Side-chain substitutions in a nanobody against an acetyltransferase

Target, an acetyltransferase: MTESPAPRTTTVTVTDEGDRFEARTDDGVVAGFAAYVREPGKVIFTHTEVDPAFEGKGIGSALAAGALDQVRASGERVVPLCPFIRAYIERHPDYEDLTRR

Starting nanobody (both chains numbered sequentially, without an antibody scheme): QVQLVETGGGLVQPGGSLRLSCTASGFKFSFALMNWVRQAPGKGLEWLSGITGFQGTTYYADSVKGRFTISRDNAKNTLYLQMNSLQPDDTAVYFCAKALYYSSDVGNLSLLDIWGQGTQVTVSS

Backbone model:
């Protein structure tokens, strides 16, 4: 029995699939996605869904943070047309710099 | 080899019901915003309904709201349209279509990039 970092590594992994970010559990279930359109220099988030079976488990926040962290790492900016991502940024001001021109 | 195939059309009497099916292959159906569109004889395309991938949030044109029900079965890669209270002016070719991406402008026909060949629905006495 090992002490797993389960709360941070075994809940969801956020991956970029080329037209969306997916949140996947350790057993491979897709628990949510954030769809986007990519243009030169920016990622335009258009729609976010969390599977109703996973609601209330922090999946949406993990998805938003994971997606925004990856966009920051790529040097791109964010256009949050999606209400979920927009609200997340409003509650987490550390991401506000990604929305500046 | 992306494909959408509609079935379930046919001849029905006024007031009747039909259920259309659309089977998808070649793309990740579960994530796609899926739509139904129709074209009546001599008319342009009319967007009818859309449904989101996971949550199944539904959208309807006013002309069919309350009579038509969109649904999906992601395990079978199949989109459905239940049509009730059909009238002669519902006669059309019915298409299923995949949106290119999610947009807040739901029902924008120019965003539909993959279309089926359509299935004929005829409502006649």
């Amino acid at each position: 029995m090992t002490e797993s970092p389960a709360p941070r590594t075994t809940t969801v992994t956020v991956t970029d699939e080329g037209d969306r970010f997916e949140a996947r559990t350790d057993d491979g279930v897709v628990a949510g996605f954030a769809a986007y359109v990519r243009e030169p220099g920016k990622v335009i988030f258009t729609h976010t869904e969390v599977d109703p079976a996973f609601e209330g488990k922090g999946i949406g926040s993990a998805l938003a943070a994971g997606a925004l962290d990856q966009v920051r790492a790529s040097g791109e900016r964010v256009v949050p047309l999606c209400p979920f991502i927009r609200a997340y940024i409003e509650r987490h001001p550390d991401y506000e710099d990604l929305t500046r021109r | 080899q992306v494909q959408l195939v509609e079935t379930g059309g046919g001849l029905v009497q006024p007031g009747g019901s039909l259920r259309l099916s659309c089977t998808a292959s070649g793309f990740k159906f579960s994530f796609a915003l899926m739509n139904w569109v129709r074209q009546a004889p001599g008319k342009g395309l009319e967007w009818l309904s859309g449904i989101t991938g996971f949550q199944g949030t539904t959208y309807y044109a006013d002309s069919v709201k309350g009579r038509f029900t969109i649904s999906r079965d992601n395990a079978k890669n199949t989109l459905y349209l239940q049509m009730n209270s059909l009238q002669p002016d519902d006669t059309a070719v019915y298409f299923c279509a995949k949106a290119l991406y999610y947009s807040s402008d739901v029902g924008n026909l120019s965003l539909l990039d993959i279309w089926g060949q359509g299935t004929q629905v005829t409502v006649s006495s």

All structures and outcomes described here were predicted by computation, and none was tested by experiment.

Variant 1. The starting nanobody, the first reference, received p.Gln55Ser/p.Asp105His. Gln55 in CDR2 lay against target Glu49, hydrogen-bonded to it through its own backbone, and also bonded to the backbone of target Val50. Binder Asp105 in CDR3 had no lasting contact. Predicted effect: unfavorable for binding. The variant could not be placed reliably. Serine may have been too short to reach the target backbone, although His105 could have contributed.

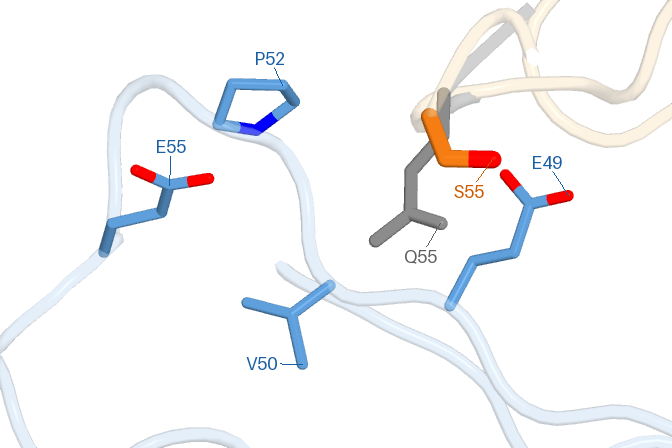
Binder p.Gln55Ser beside target Glu49, Val50, Pro52 and Glu55, with the old side chain gray, the new one orange and target residues blue. Throughout, dashed lines are the polar contacts of just the one model drawn; the text goes by what most predictions agree on, which may be fewer bonds.

Variant 2. The pair p.Phe31Val/p.Phe54Val replaced two binder rings. Phe31 in CDR1 rested on target Arg20, Glu22, Val30 and Phe33. Phe54 in CDR2 covered target Val30, Gly32, Phe33, Glu49 and Asp51, and its backbone bonded to Glu49. In terms of predicted binding, the pair made the nanobody far inferior to the reference. No dependable complex emerged, probably because small, branched valines could not cover the strand surface as flat rings did.

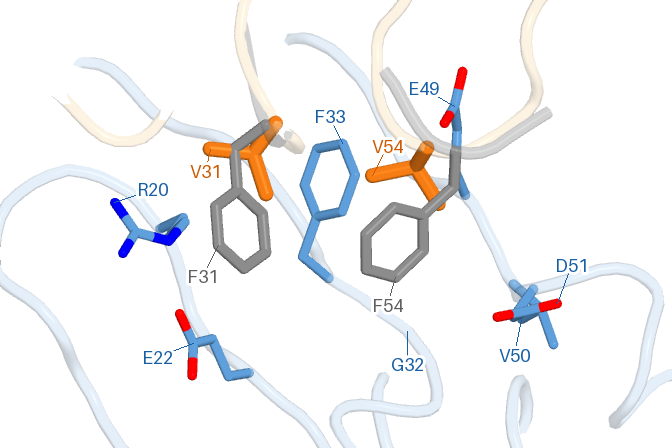
Binder p.Phe31Val/p.Phe54Val, overlaid on the earlier pose, with target residues including Arg20, Glu22, Phe33 and Glu49.

Variant 3. In p.Lys28Asp/p.Tyr102Gln, the CDR1 lysine had sat near the like charge of target Arg20. The CDR3 tyrosine had leaned on target Phe33 and His47 while its backbone bonded to target Thr46. The computed outcome for engagement of the target was a large loss. The binding geometry became uncertain. Removing the ring plausibly cost more than any relief of charge repulsion could repay.

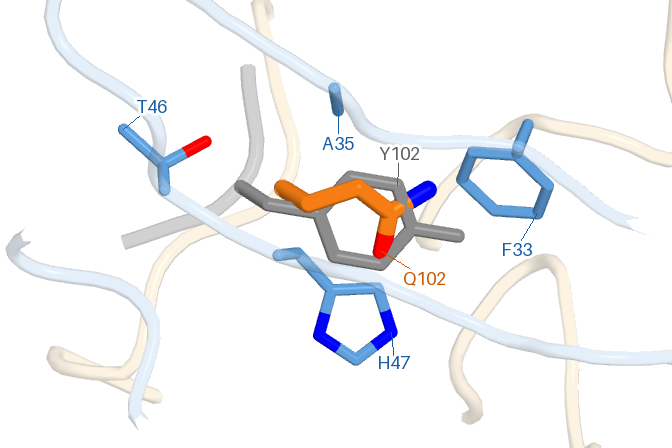
Binder p.Tyr102Gln, overlaid on the earlier pose, with target Phe33, Ala35, Thr46 and His47.

Variant 4. The substitutions p.Phe54Leu/p.Gln55Ser altered adjacent CDR2 residues that both touched and hydrogen-bonded to target Glu49. Had the binder taken on this pair, the expected result would have been a large loss of binding. No new contacts could be assigned with confidence. Leucine preserved hydrophobic character, but shrinking both side chains may have left the loop too little surface against the target.

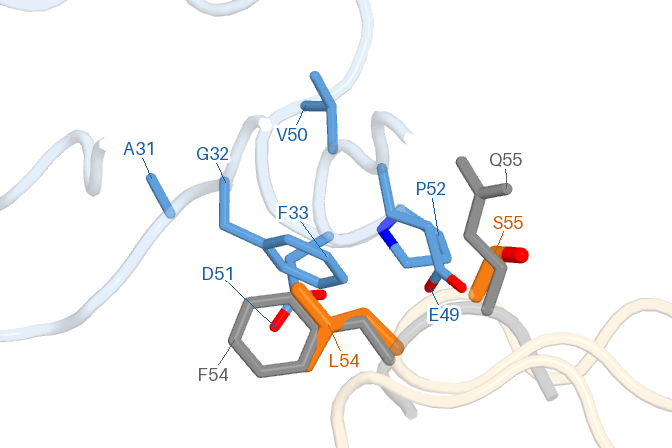
Binder p.Phe54Leu/p.Gln55Ser with target residues including Gly32, Phe33, Glu49, Val50 and Asp51.

Variant 5. With p.Gly53Asn/p.Tyr102His, a CDR2 glycine that grazed target Glu49 gained a side chain, and the tyrosine on target Phe33 and His47 became a smaller, more polar ring. When these entered the reference, predicted binding declined steeply. The nanobody had no well-defined position. Histidine may have filled the tyrosine's place poorly, or asparagine may have crowded CDR2.

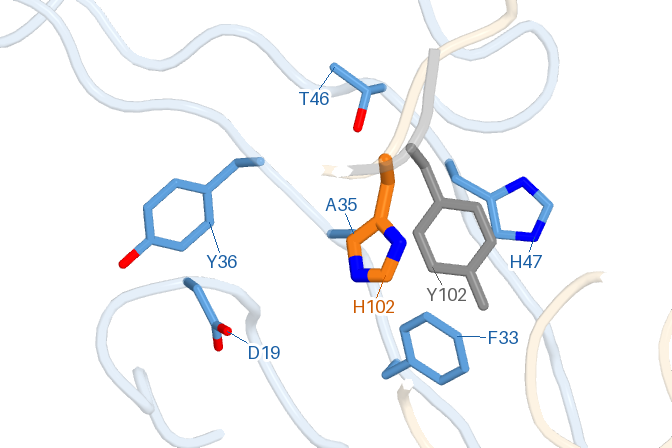
Binder p.Tyr102His, overlaid on the earlier pose, with target residues including Phe33, Thr46 and His47.

Variant 6. The single substitution p.Asn108Asp put a negative charge at a CDR3 position with no persistent target contact. Predicted effect: neutral for binding. The aspartate likewise found no partner, which probably explained the tolerance. The reference was kept.

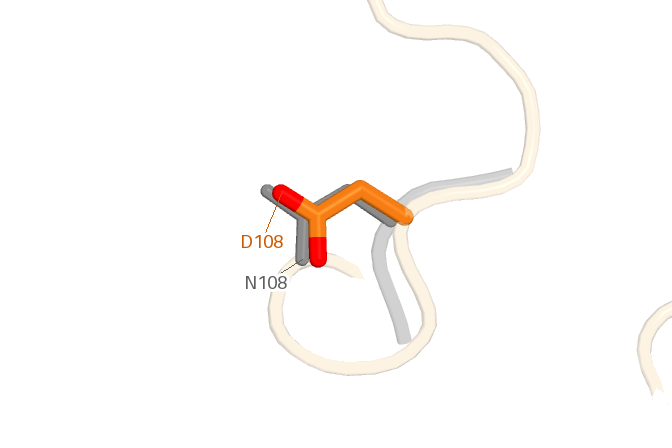
Binder p.Asn108Asp, with no target residue near enough to draw.

Variant 7. The pair p.Lys28Glu/p.Tyr102Ala reversed the binder charge near target Arg20 and removed the ring that met target Phe33 and His47. For binding the target, it was predicted to leave the nanobody far inferior to the reference. No trustworthy arrangement was found. As in variant 3, lost aromatic packing was a likely cause, though harm from the acidic residue could not be excluded.

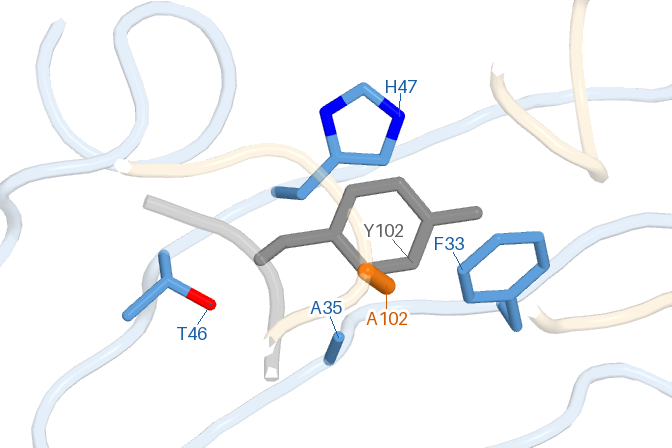
Binder p.Tyr102Ala, overlaid on the earlier pose, with target Phe33, Ala35, Thr46 and His47.

Variant 8. In p.Lys28Arg/p.Gly53Arg, arginines replaced the lysine near target Arg20 and the glycine that skimmed target Glu49. The modelled outcome for target engagement was a large loss. The interface could not be resolved. Since binder position 28 kept its charge, suspicion fell mainly on position 53, where the loop may have needed the small size or backbone freedom of glycine.

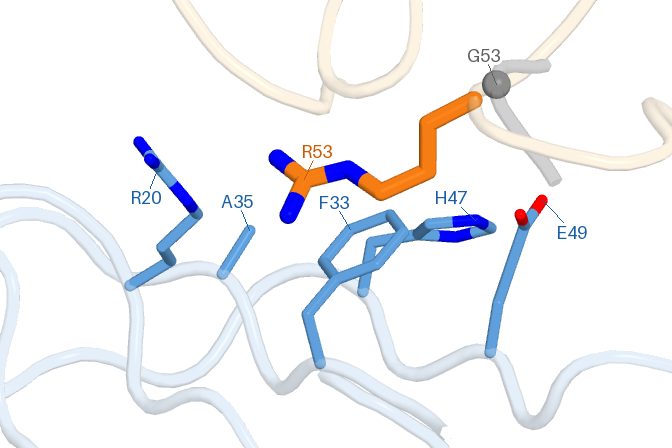
Binder p.Gly53Arg, overlaid on the earlier pose, with target Arg20, Phe33, Ala35, His47 and Glu49.

Variant 9. The combination p.Ser30Arg/p.Asn108Asp changed a CDR1 and a CDR3 residue, neither in regular contact with the target. Once the binder took on both, the predicted result was an improvement in binding. Binder Arg30 brushed target Val30, while binder Asp108 remained unengaged. Because the aspartate alone had been neutral, the arginine was the likelier source of the gain, though so light a contact hardly explained it. This variant became the reference.

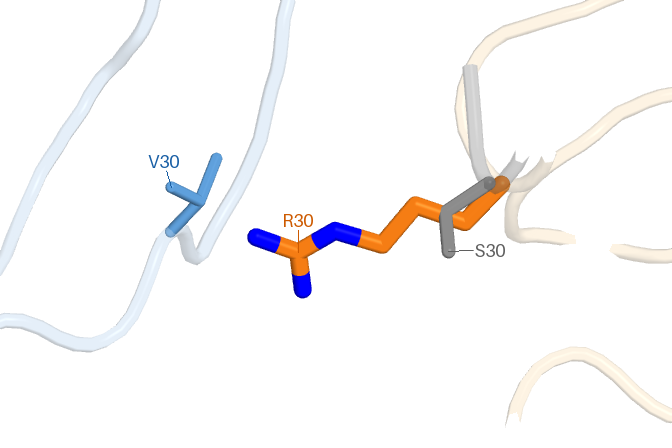
Binder p.Ser30Arg beside target Val30.

Variant 10. In CDR2, p.Thr52Ser/p.Gly53Ile replaced a threonine that hydrogen-bonded to target Glu49 and the glycine that lightly touched the same residue. When the pair was introduced, computed binding fell sharply. The complex was too uncertain to interpret. Serine retained a hydroxyl, so crowding by isoleucine seemed the simpler explanation, but the threonine methyl group may also have mattered.

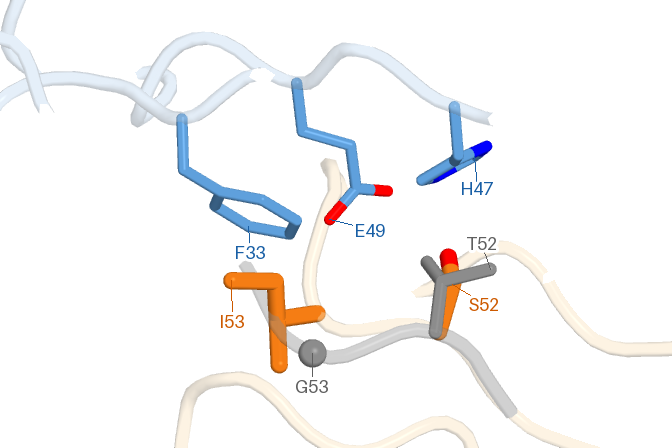
Binder p.Thr52Ser/p.Gly53Ile, overlaid on the earlier pose, with target Phe33, His47 and Glu49.

Variant 11. In CDR3, p.Tyr101Phe/p.Ser110Gly removed the hydroxyl from a ring lying on target Val37 and trimmed a serine with no stable contact. Predicted effect: neutral for binding. Binder Phe101 still met target Val37, suggesting that the hydroxyl was dispensable, and binder Lys28 no longer lay close to target Arg20. Neither substitution was carried forward.

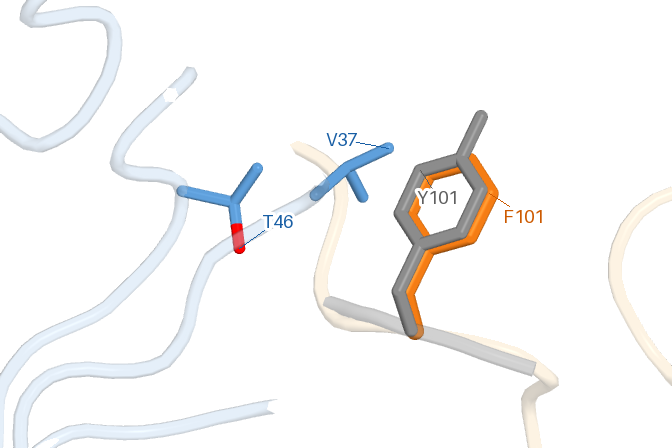
Binder p.Tyr101Phe with target Val37 and Thr46.

Variant 12. The substitution p.Gly56Lys gave a long, cationic side chain to a CDR2 position in marginal contact with target Glu49. In terms of predicted binding, it made the nanobody superior to the reference. The lysine's own contact stayed marginal, but the backbone of binder Gly53 gained a hydrogen bond to Glu49. A subtle settling of the loop, perhaps aided by attraction to the acidic surface nearby, could have accounted for the gain. Lys56 joined the reference.

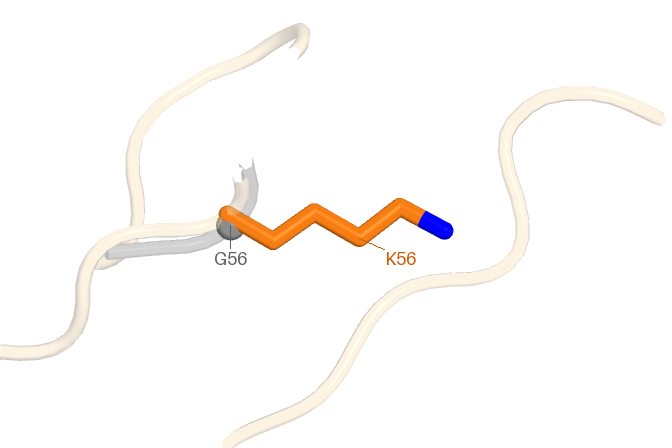
Binder p.Gly56Lys, with no target residue close enough to show.

Variant 13. The pair p.Lys28Arg/p.Phe54Leu changed the lysine near target Arg20 and the ring spanning target Val30, Gly32, Phe33, Glu49 and Asp51. The predicted outcome for engagement was a loss. Binder Arg28 formed a salt bridge with target Glu22 but lay near the like charges of target Arg20 and Arg24. Binder Leu54 kept the backbone bond and the ring's contacts except that with target Val30. Reduced packing, added repulsion or both may have outweighed the salt bridge.

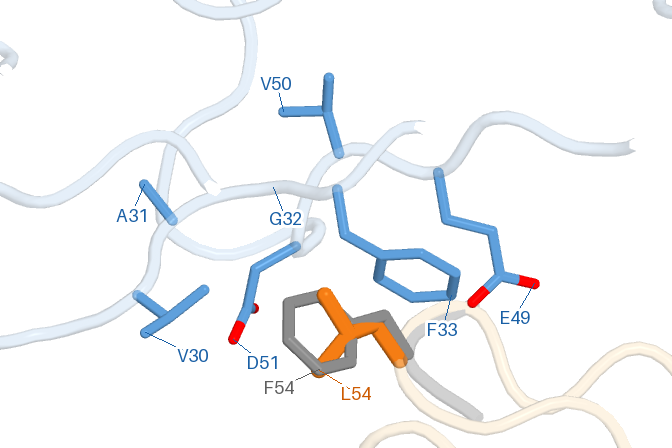
Binder p.Phe54Leu with target residues including Val30, Gly32, Phe33, Glu49 and Asp51.

Variant 14. With p.Thr52Ile/p.Thr57Ala, two CDR2 threonines became nonpolar. Thr52 had hydrogen-bonded to target Glu49, which Thr57 only grazed. Had the binder adopted both, the expected result would have been a severe loss of binding. No reliable placement was obtained. Isoleucine had no hydroxyl to offer the carboxylate, a plausible cause, although the two substitutions were not separated.

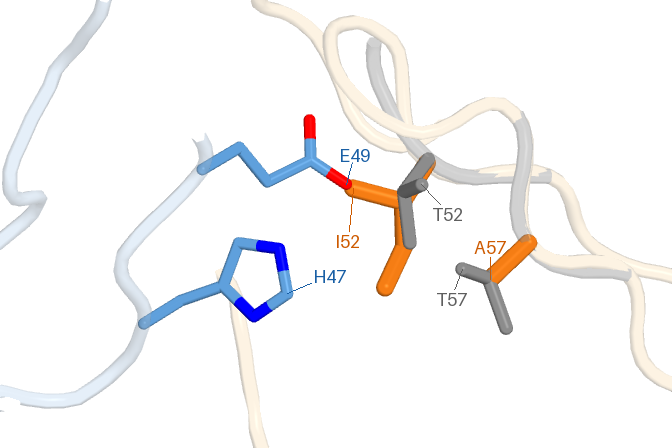
Binder p.Thr52Ile/p.Thr57Ala, overlaid on the earlier pose, with target His47 and Glu49.

Variant 15. On its own, p.Thr52Pro replaced the same hydrogen-bonding partner of target Glu49. When it was introduced into the reference, modelled binding declined greatly. The variant's orientation on the target was undetermined. This result isolated binder position 52 as sensitive, but proline could have acted either by removing the hydroxyl or by distorting the CDR2 backbone.

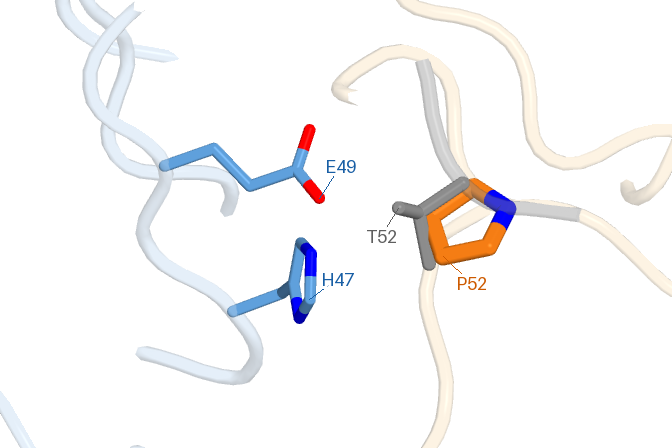
Binder p.Thr52Pro, overlaid on the earlier pose, with target His47 and Glu49.

Variant 16. The substitution p.Tyr102Leu put an aliphatic residue in place of the tyrosine that rested on target Phe33 and His47 and bonded to target Thr46. Predicted effect: unfavorable for binding. The leucine merely brushed Thr46. Binder Tyr101 left target Val37 and took over its neighbor's former contacts, while binder Gln55 lost its bond to target Val50. The rearrangement suggested that this patch preferred a tyrosine ring, even at a cost elsewhere.

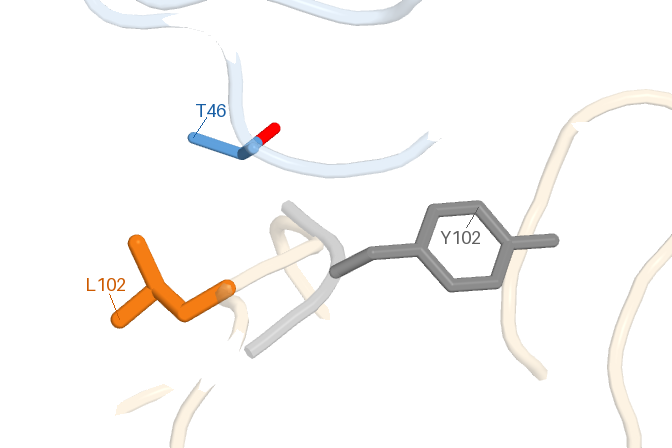
Binder p.Tyr102Leu beside target Thr46, with the old binder overlaid on the new pose.

Variant 17. The pair p.Ala99Ser/p.Gly107Ser placed serines at two CDR3 positions lacking sustained target contact. For binding the target, it was predicted to make the nanobody superior to the reference. Neither serine engaged the target, so contacts did not explain the gain; one or both may have steadied the loop. Both were carried forward.

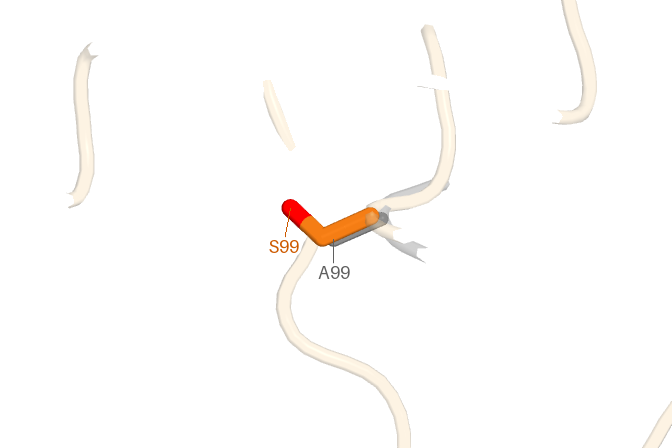
Binder p.Ala99Ser, with no target residue near enough to draw.

Variant 18. In CDR1, p.Arg30Val removed the acquired arginine, which by then lay near the like charge of target Arg24. The computed outcome for engagement was a large loss. The valine made no lasting contact, and binder Gly53 lost its backbone bond to target Glu49. Local contacts did not explain why arginine outperformed both serine and valine here. It may have supported the loop arrangement or been drawn to the target's overall negative charge.

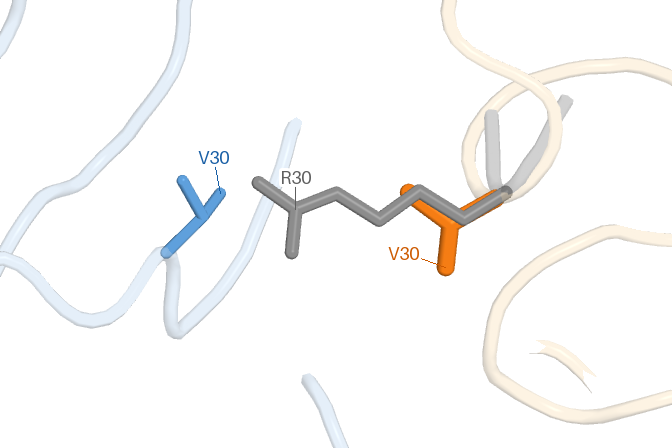
Binder p.Arg30Val beside target Val30.

The best design was variant 17, which carried p.Ser30Arg/p.Gly56Lys/p.Ala99Ser/p.Gly107Ser/p.Asn108Asp. It was predicted to bind far better than the starting nanobody, and its interface was modelled with moderate confidence.

Final sequence: QVQLVETGGGLVQPGGSLRLSCTASGFKFRFALMNWVRQAPGKGLEWLSGITGFQKTTYYADSVKGRFTISRDNAKNTLYLQMNSLQPDDTAVYFCAKSLYYSSDVSDLSLLDIWGQGTQVTVSS

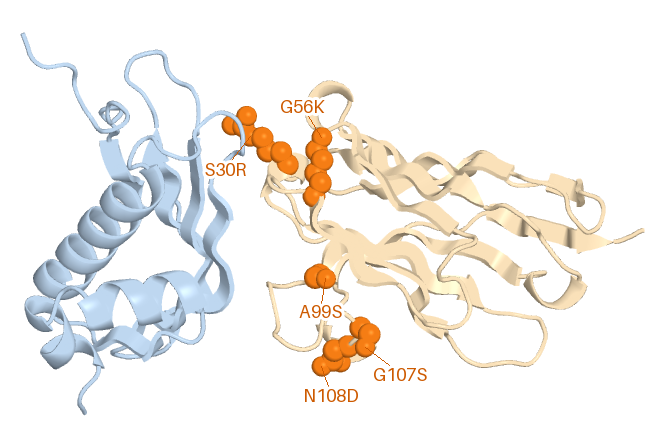
The whole final complex, with the target pale blue, the binder pale orange and side chains that differ from the start as orange spheres.

The predictions favored a binder that laid aromatic rings across the target's strands. Binder Phe31, Phe54 and Tyr102 converged on target Phe33, while either tyrosine or phenylalanine at binder position 101 covered target Val37. They also favored a polar anchor on target Glu49, built from the hydroxyl of binder Thr52 and the backbone of binder residues 53 to 55, with binder Gln55 reaching the backbone of target Val50.

Predicted gains came from around this core: arginine at binder position 30, lysine at 56, and serines at 99 and 107 taken together. Asp108 appeared merely tolerated. The predictions argued against shrinking the rings at 31, 54 and 102, shortening Gln55, enlarging Gly53 or replacing Thr52, although much of that evidence came from paired substitutions. They also favored keeping binder Arg30 despite its like-charged neighbor on the target.